# Nanobody variants against a Hymenobacter bleomycin resistance protein

The nanobody covers two neighbouring patches on the bleomycin resistance protein from Hymenobacter. One is a helix bearing alanines, a glutamine and a glutamate, and the other is a loop running through proline, histidine, alanine and phenylalanine. All structures and binding effects described here are computed, not measured.

Target sequence: MVTPVFRILDYAQAVAFYVEWLGFRIDWADRPAGAPAYLQVARADVVLHLSGHPSDGALGSLARAEVQGLLAFHHQLLRQPHAFVAPVLARAEWNERVLEMTVTDPFGNRVVFCEPAGLYP

Starting nanobody: EVQLVESGGGLVQPGGSLTLSCAASGFTDGFKTMAWYRQAPGKKRELVAGINRYGITNYMDSVKGRFTISRDNAKNSVYLQMNSLRAEDTAVYYCAALEVGEFSRNTYWGQGTLVTVSS

Predicted starting complex, target first:
Amino acid sequence: MVTPVFRILDYAQAVAFYVEWLGFRIDWADRPAGAPAYLQVARADVVLHLSGHPSDGALGSLARAEVQGLLAFHHQLLRQPHAFVAPVLARAEWNERVLEMTVTDPFGNRVVFCEPAGLYP
Amino acid sequence: EVQLVESGGGLVQPGGSLTLSCAASGFTDGFKTMAWYRQAPGKKRELVAGINRYGITNYMDSVKGRFTISRDNAKNSVYLQMNSLRAEDTAVYYCAALEVGEFSRNTYWGQGTLVTVSS
């Protein structure tokens, strides 16, 4: 199992995006006063680390996550009140039998949620 | 009981302005995110603008620069200032609010207020 680490600049904005809108849960969070936060968030099988530490990489990282029920997830995100760019569900340019939905967090990180479409038995 | 009550809809000429208001009740902790949606006849309901509890906002492209969403957390109210109104802005506008609890996620909707932009 591989856990991507995304760089964040603001804990409250990260929670608003990943937890309040996308529906991730916080598994644990290290939030020392006056120091960068570090936390694990998860939704089903998708697990991310979110790091305020400057040494943990550049802003604007990308991860791909295979999920089930992507169409329903997209519909849910559109129906929930949110303050973010509405995600687009589309077939992948590299394979028309894969559905993709890219979300971009306030720090420029992207998650490409994907699900095979028309390839399952 | 959670209630969302919209007000401020009506008939306005193109280029005019309206302010929509939505007051929410039935909570002690407030909403995480409040938003305005609209639905024109024969079209899908669409998000017009959203604002979270930290003041982060987003707008649909066609209203950017004309509409401004704001909220008053003390009153659990959300507002939509609509300027430079156009005929395509004619729709029923709905207030929506997201509550996220420890084990629940609930979206609440108002009854809607009609905005008609017509000469």
């Amino acid at each position: 199992m591989v856990t991507p680490v995304f760089r964040i600049l603001d804990y409250a904005q990260a929670v608003a995006f990943y937890v309040e809108w996308l529906g991730f849960r916080i598994d644990w969070a290290d939030r020392p006063a006056g120091a960068p936060a570090y936390l694990q968030v998860a939704r089903a099988d998708v697990v991310l680390h979110l790091s305020g530490h400057p040494s943990d990489g550049a802003l604007g990282s990308l991860a791909r996550a295979e999920v089930q029920g992507l169409l329903a997830f997209h519909h849910q995100l559109l129906r929930q009140p949110h303050a973010f760019v509405a995600p687009v569900l589309a077939r992948a340019e590299w394979n028309e039998r894969v559905l993709e939905m890219t979300v971009t967090d306030p720090f420029g990180n992207r998650v490409v949620f994907c699900e095979p479409a028309g390839l399952y038995p | 009981e959670v209630q969302l009550v919209e007000s401020g809809g009506g008939l306005v000429q193109p280029g005019g302005s309206l302010t929509l208001s939505c007051a929410a009740s039935g909570f002690t902790d407030g909403f995480k995110t409040m938003a305005w949606y609209r639905q024109a006849p024969g079209k899908k309901r669409e998000l017009v603008a959203g604002i979270n509890r930290y003041g982060i906002t987003n707008y649909m492209d066609s209203v950017k620069g004309r509409f401004t969403i704001s909220r008053d957390n003390a009153k659990n109210s959300v507002y939509l200032q609509m300027n430079s109104l156009r005929a395509e802005d004619t729709a029923v506008y709905y207030c929506a609010a997201l509550e996220v609890g420890e084990f629940s996620r609930n979206t609440y909707w108002g009854q809607g207020t009609l905005v008609t932009v017509s000469s």

Numbering is sequential along each chain and follows no antibody scheme. Each design is compared with its parent, the best design so far, and every swap is in the nanobody.

## Design 1: Lys32Arg + Thr33Val

In CDR1, Lys32 rests against target Glu20, and Thr33 against target Pro81 and His82. Swapping both is expected to reduce affinity sharply. The complex cannot be modelled reliably, and the two effects cannot be separated.

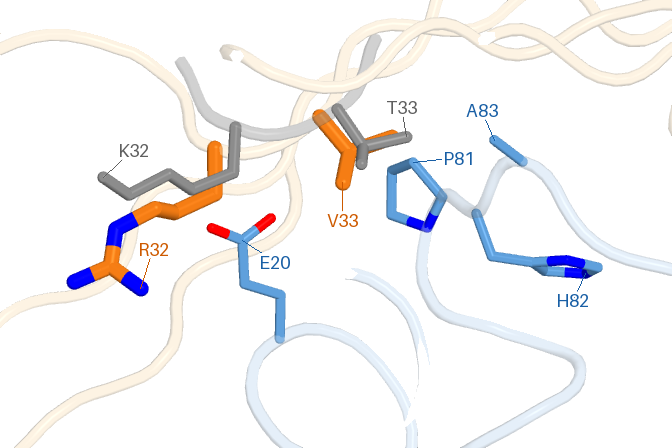
Lys32Arg and Thr33Val near target Glu20, Pro81 and His82, with old side chains gray, new ones orange and target residues blue. Only one of the repeated predictions is pictured each time, with dashes for its possible hydrogen bonds; the discussion ignores those that don't recur across predictions.

## Design 2: Ala96Phe + Arg105His

In CDR3, Ala96 grazes target Pro81, while Arg105 hydrogen-bonds to the backbone of target Val19 and Glu20. Predicted affinity is greatly reduced, and no dependable pose emerges. Histidine may be too short to reach that backbone, or phenylalanine too bulky for its space.

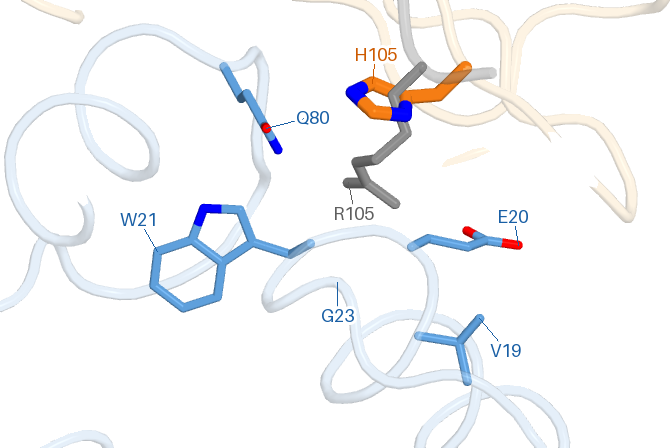
Arg105His, laid onto the parent's pose, near target Val19, Glu20 and Gln80.

## Design 3: Leu98Asp

Leu98 of CDR3 lies against target Pro81. Aspartate here is expected to reduce affinity. Its contacts are uncertain, but a charged group is probably a poor partner for proline's nonpolar ring.

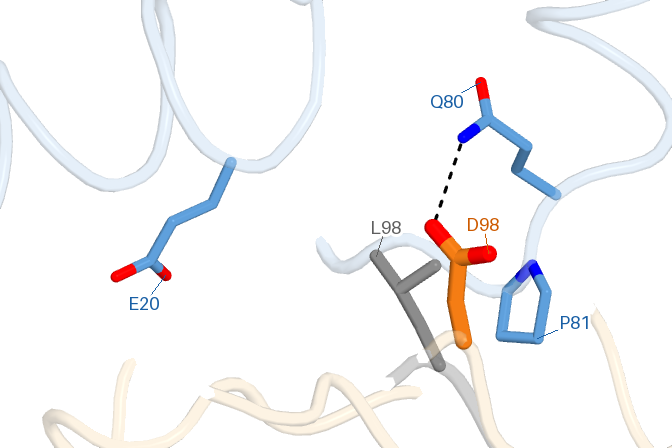
Leu98Asp beside target Glu20, Gln80 and Pro81.

## Design 4: Tyr54Val

Tyr54 of CDR2 covers Ala12 and Ala16 on the target helix. The swap is expected to enhance affinity, and this design becomes the parent.

Val54 meets target Ala12 and Gln13. Nanobody Asn52 and Ile56 gain contact with target Ala83 and Phe84, respectively, while framework Tyr37 loses its hydrogen bond to the backbone of target Leu78. A compact side chain against the helix may let CDR2 settle closer to the target loop.

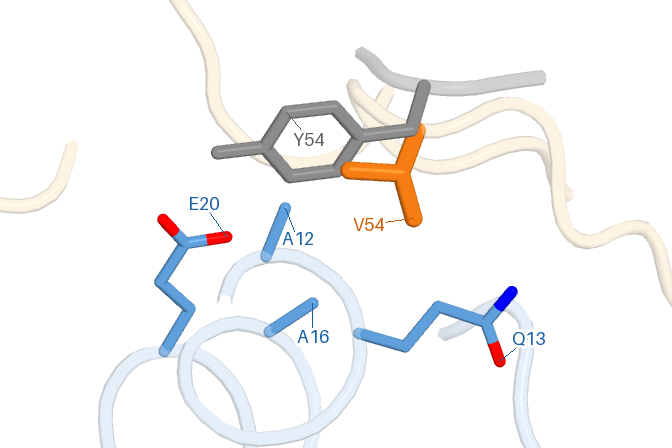
Tyr54Val beside target Ala12, Gln13 and Ala16.

## Design 5: Lys32Arg + Asn58Val

Lys32 touches target Glu20, and Asn58 of CDR2 sits against target Ala83 and Phe84. A large reduction in affinity is expected. With the nanobody's placement unresolved, contacts offer no explanation.

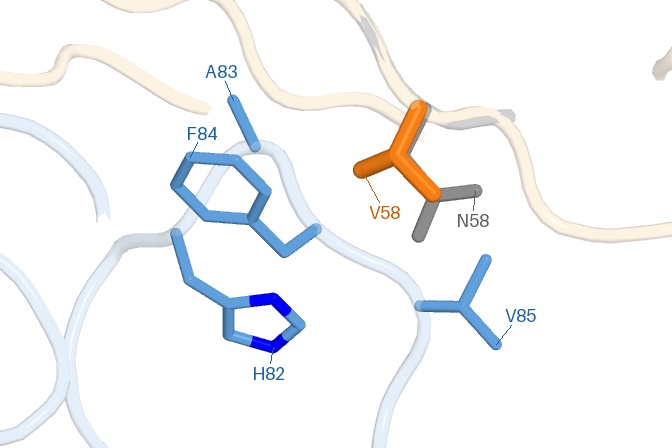
Asn58Val near target His82, Ala83 and Phe84.

## Design 6: Leu98Tyr

An aromatic ring replaces the leucine that meets target Pro81. This is expected to reduce affinity markedly, and no trustworthy pose results. Together with the aspartate result, it suggests that the site needs a nonpolar side chain of moderate size.

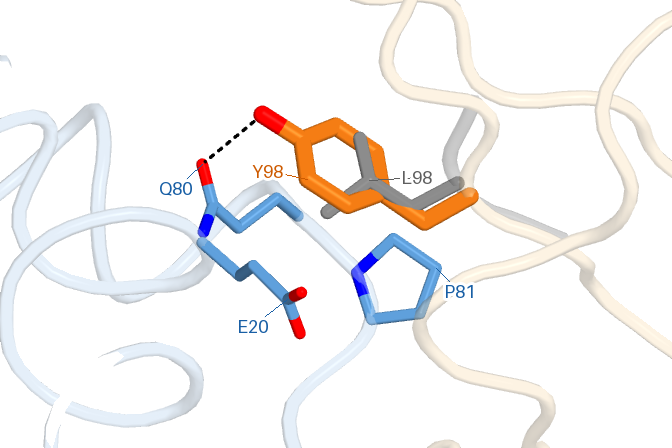
Leu98Tyr beside target Glu20, Gln80 and Pro81.

## Design 7: Met34Tyr + Ile56Tyr

Met34 of CDR1 has no consistent target contact, whereas Ile56 touches target Gln13, Ala83 and Phe84. Together the swaps are expected to enhance affinity, and both are carried forward.

Tyr34 only brushes target Pro81, as Tyr56 does target Gln13 and Ala83. Nanobody Arg53 gains a hydrogen bond to the backbone of target Ala12, and nanobody Phe31 and Val100 take over from Lys32 against target Glu20. The benefit may come from this wider adjustment, and neither swap can be credited alone.

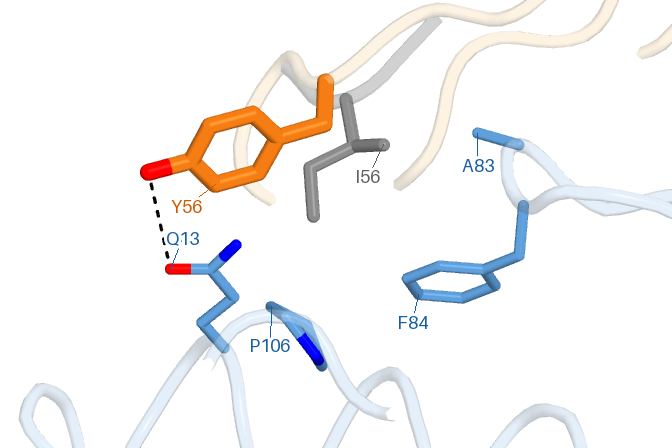
Ile56Tyr among target Gln13, Ala83, Phe84 and Pro106.

## Design 8: Arg53Lys + Leu98Phe

Arg53 of CDR2 forms a salt bridge with target Glu20 and bonds to the backbone of target Ala12, while Leu98 contacts target Pro81. The pair is expected to reduce affinity steeply. No reliable complex is predicted. Lysine keeps the charge but may miss arginine's spread of hydrogen bonds, although phenylalanine alone could explain the loss.

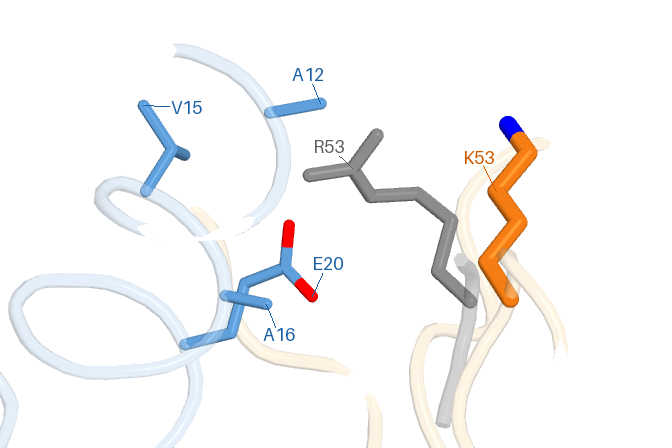
Arg53Lys, laid onto the parent's pose, near target Ala12, Ala16 and Glu20.

## Design 9: Phe31Ile + Thr33Val

Phe31 of CDR1 leans on target Glu20, and Thr33 on target Pro81 and His82. Enhanced affinity is expected, making this design the parent.

Ile31 has no lasting target contact, while Val33 keeps both of threonine's partners. Nanobody Lys32 returns to target Glu20, and nanobody Tyr56 reaches target Pro106. Nanobody Tyr37 and Asn58 lose their hydrogen bonds to the target backbone at Gln80 and Phe84, respectively. Valine's methyl, in place of a hydroxyl, may suit the proline better, though this pair does not isolate it.

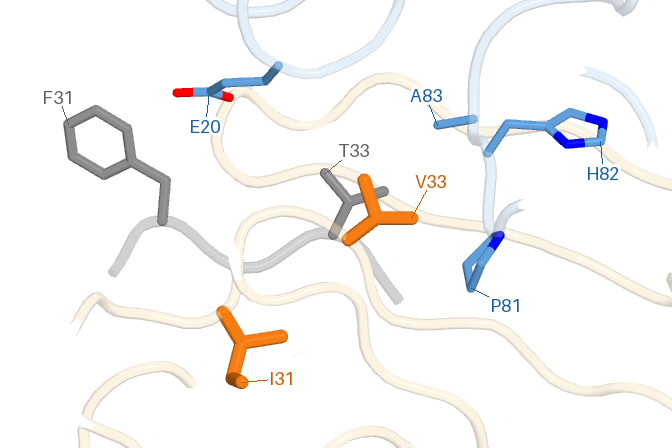
Phe31Ile and Thr33Val near target Glu20, Pro81 and His82.

## Design 10: Val54Leu + Leu98Asp

Val54 touches target Ala12, Gln13 and Ala16, and Leu98 touches target Pro81. Expected affinity is much reduced, and the pose is uncertain. Leu98Asp is unfavorable alone in Design 3, so this says little about leucine at position 54.

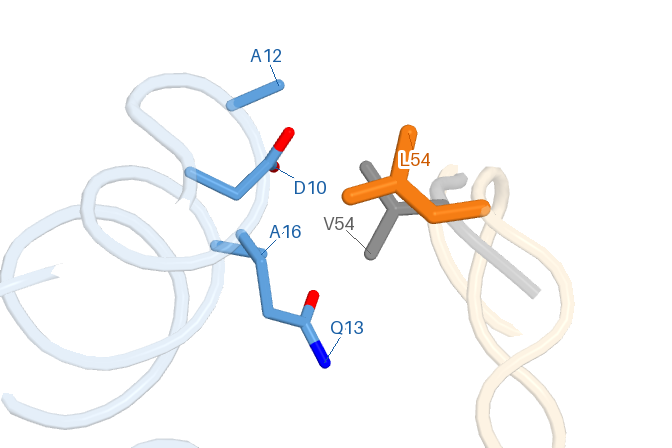
Val54Leu beside target Ala12, Gln13 and Ala16.

## Design 11: Val33Thr

Val33, lying against target Pro81 and His82, returns to threonine. This single swap is expected to reduce affinity substantially.

Thr33 keeps the same partners, and nanobody Tyr37 and Asn58 recover the hydrogen bonds lost in Design 9. Nanobody Tyr56 moves onto target Ala83, leaving target Pro106 and Gln13, including a hydrogen bond to the latter. Valine itself therefore matters in this parent, perhaps because nonpolar packing and the placement of Tyr56 outweigh the recovered bonds.

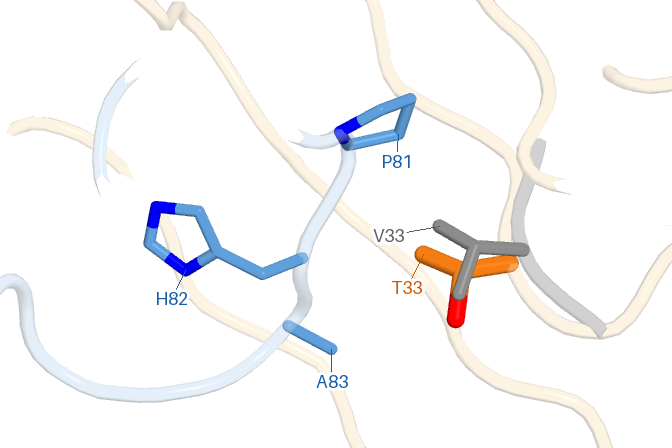
Val33Thr beside target Pro81, His82 and Ala83.

## Design 12: Asp29Ser + Lys32Arg

Asp29 of CDR1 makes no regular target contact, while Lys32 rests on target Glu20. These swaps are expected to reduce affinity heavily, leaving no credible pose. All three designs containing Lys32Arg fare poorly, which suggests that arginine fits badly here, but it is never tested alone.

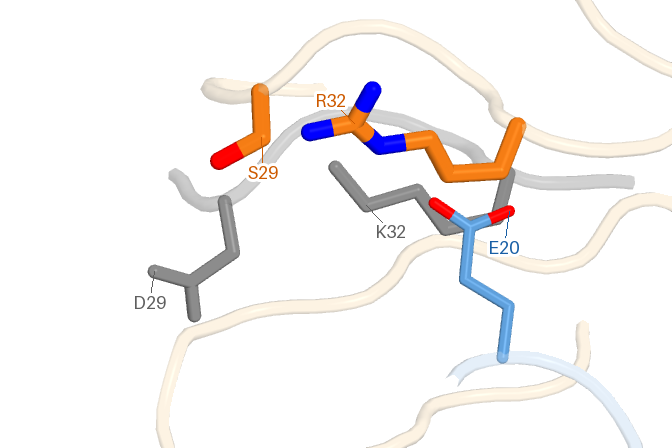
Asp29Ser and Lys32Arg with target Glu20.

## Design 13: Arg53Tyr + Asn58Pro

Arg53 links target Glu20 and Ala12, and Asn58 touches target Ala83. The prediction is a major reduction in affinity, with no settled binding mode. Tyrosine cannot form the salt bridge and proline may distort the nanobody backbone, so either could be responsible.

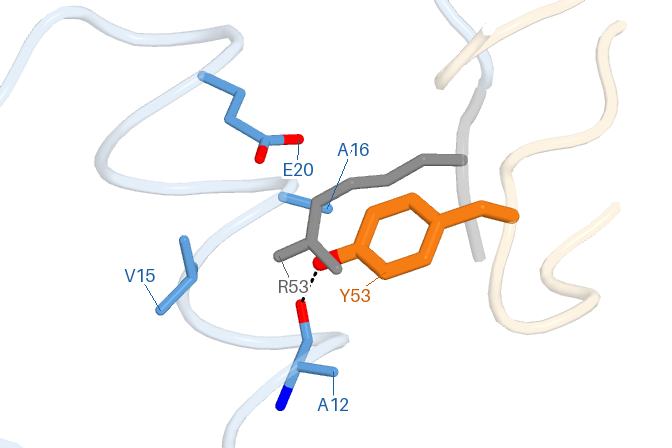
Arg53Tyr near target Ala12, Ala16 and Glu20.

## Design 14: Ala35Thr + Arg53Trp

Ala35 of CDR1 sits against target Pro81, and Arg53 pairs with target Glu20. The combination is expected to reduce affinity severely. New contacts cannot be assigned, but loss of the positive charge and crowding of the proline are both plausible causes.

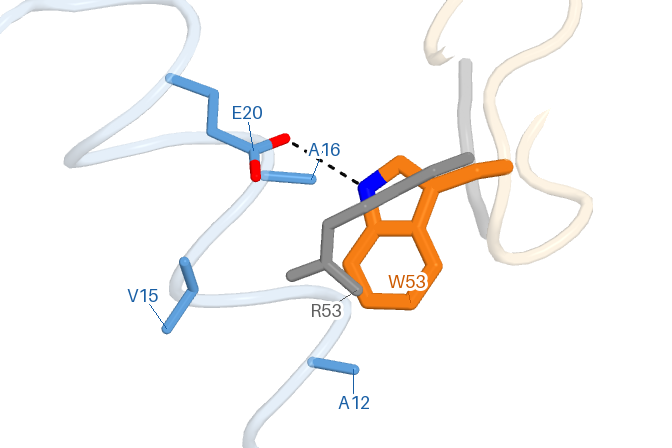
Arg53Trp near target Ala12, Ala16 and Glu20.

## Design 15: Leu98Phe

Leu98, still against target Pro81, becomes phenylalanine. Affinity is expected to be greatly reduced, and the complex is poorly defined. Phenylalanine lacks tyrosine's hydroxyl, so the bulk or shape of the ring is the likely problem for both.

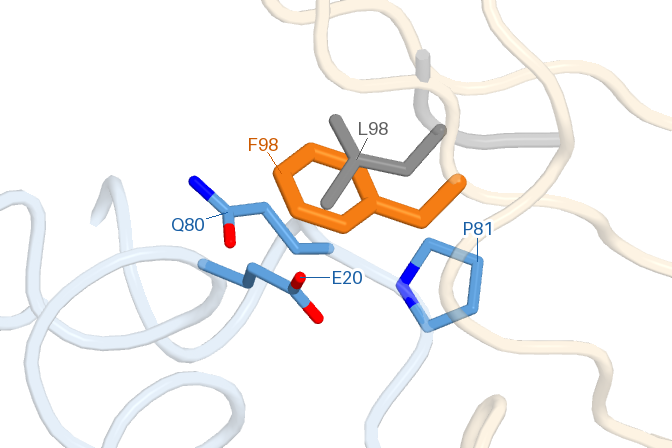
Leu98Phe beside target Glu20, Gln80 and Pro81.

## Design 16: Gly30Asn

Gly30 of CDR1 has no persistent contact with the target. The swap is expected to reduce affinity sharply. Asn30 has none either, so contacts do not explain the result. The loop may need glycine's backbone flexibility.

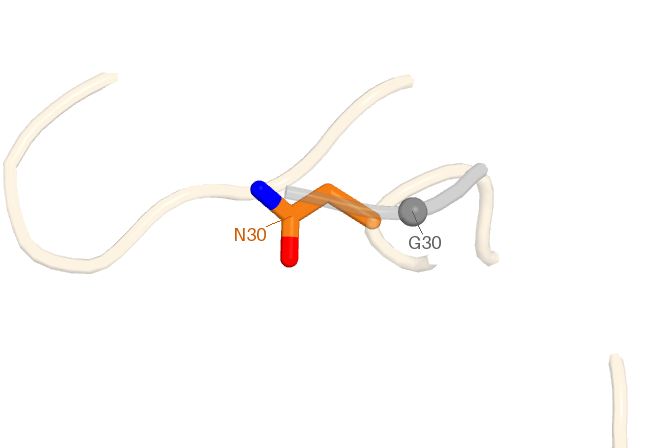
Gly30Asn, with no target residue close enough to be drawn.

## Phe31Ile + Thr33Val + Met34Tyr + Tyr54Val + Ile56Tyr

Design 9 is the best overall. Its five accumulated swaps are expected to enhance affinity greatly over the start, although confidence in its modelled interface is only moderate.

Final nanobody: EVQLVESGGGLVQPGGSLTLSCAASGFTDGIKVYAWYRQAPGKKRELVAGINRVGYTNYMDSVKGRFTISRDNAKNSVYLQMNSLRAEDTAVYYCAALEVGEFSRNTYWGQGTLVTVSS

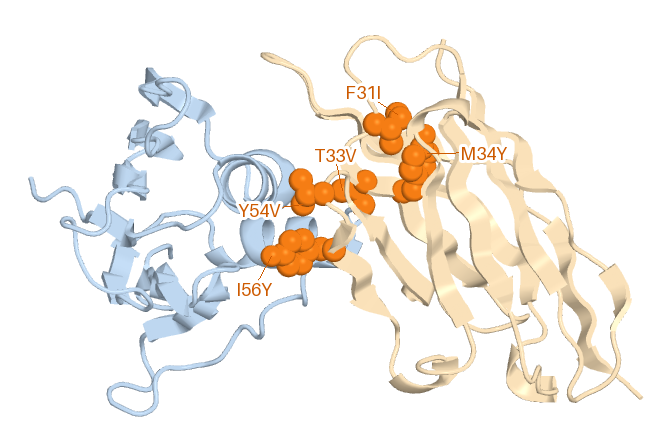
The whole final complex, with the target pale blue, the nanobody pale orange and side chains that differ from the start as orange spheres.

## What this target wants from a binder

Around target Pro81 and His82, the predictions favor small to medium aliphatic side chains. Single swaps support nanobody Val33 and Leu98, and nanobody Ala35, Leu47 and Thr107 complete the patch.

Along the target helix, they favor compact valine over tyrosine at nanobody position 54. Target Glu20 is met by three basic nanobody residues: Arg53 forms a salt bridge, Lys32 lies against it, and Arg105 bonds to its backbone. These look worth keeping, though each is changed only alongside another swap. Nanobody Tyr56 spans the two patches, hydrogen-bonding to target Gln13 and touching target Phe84 and Pro106, but its own contribution is not isolated.

On the nanobody, the predictions argue against aspartate or aromatic rings at 98, threonine at 33 and asparagine at 30, and less certainly against arginine at 32 or replacing Arg53.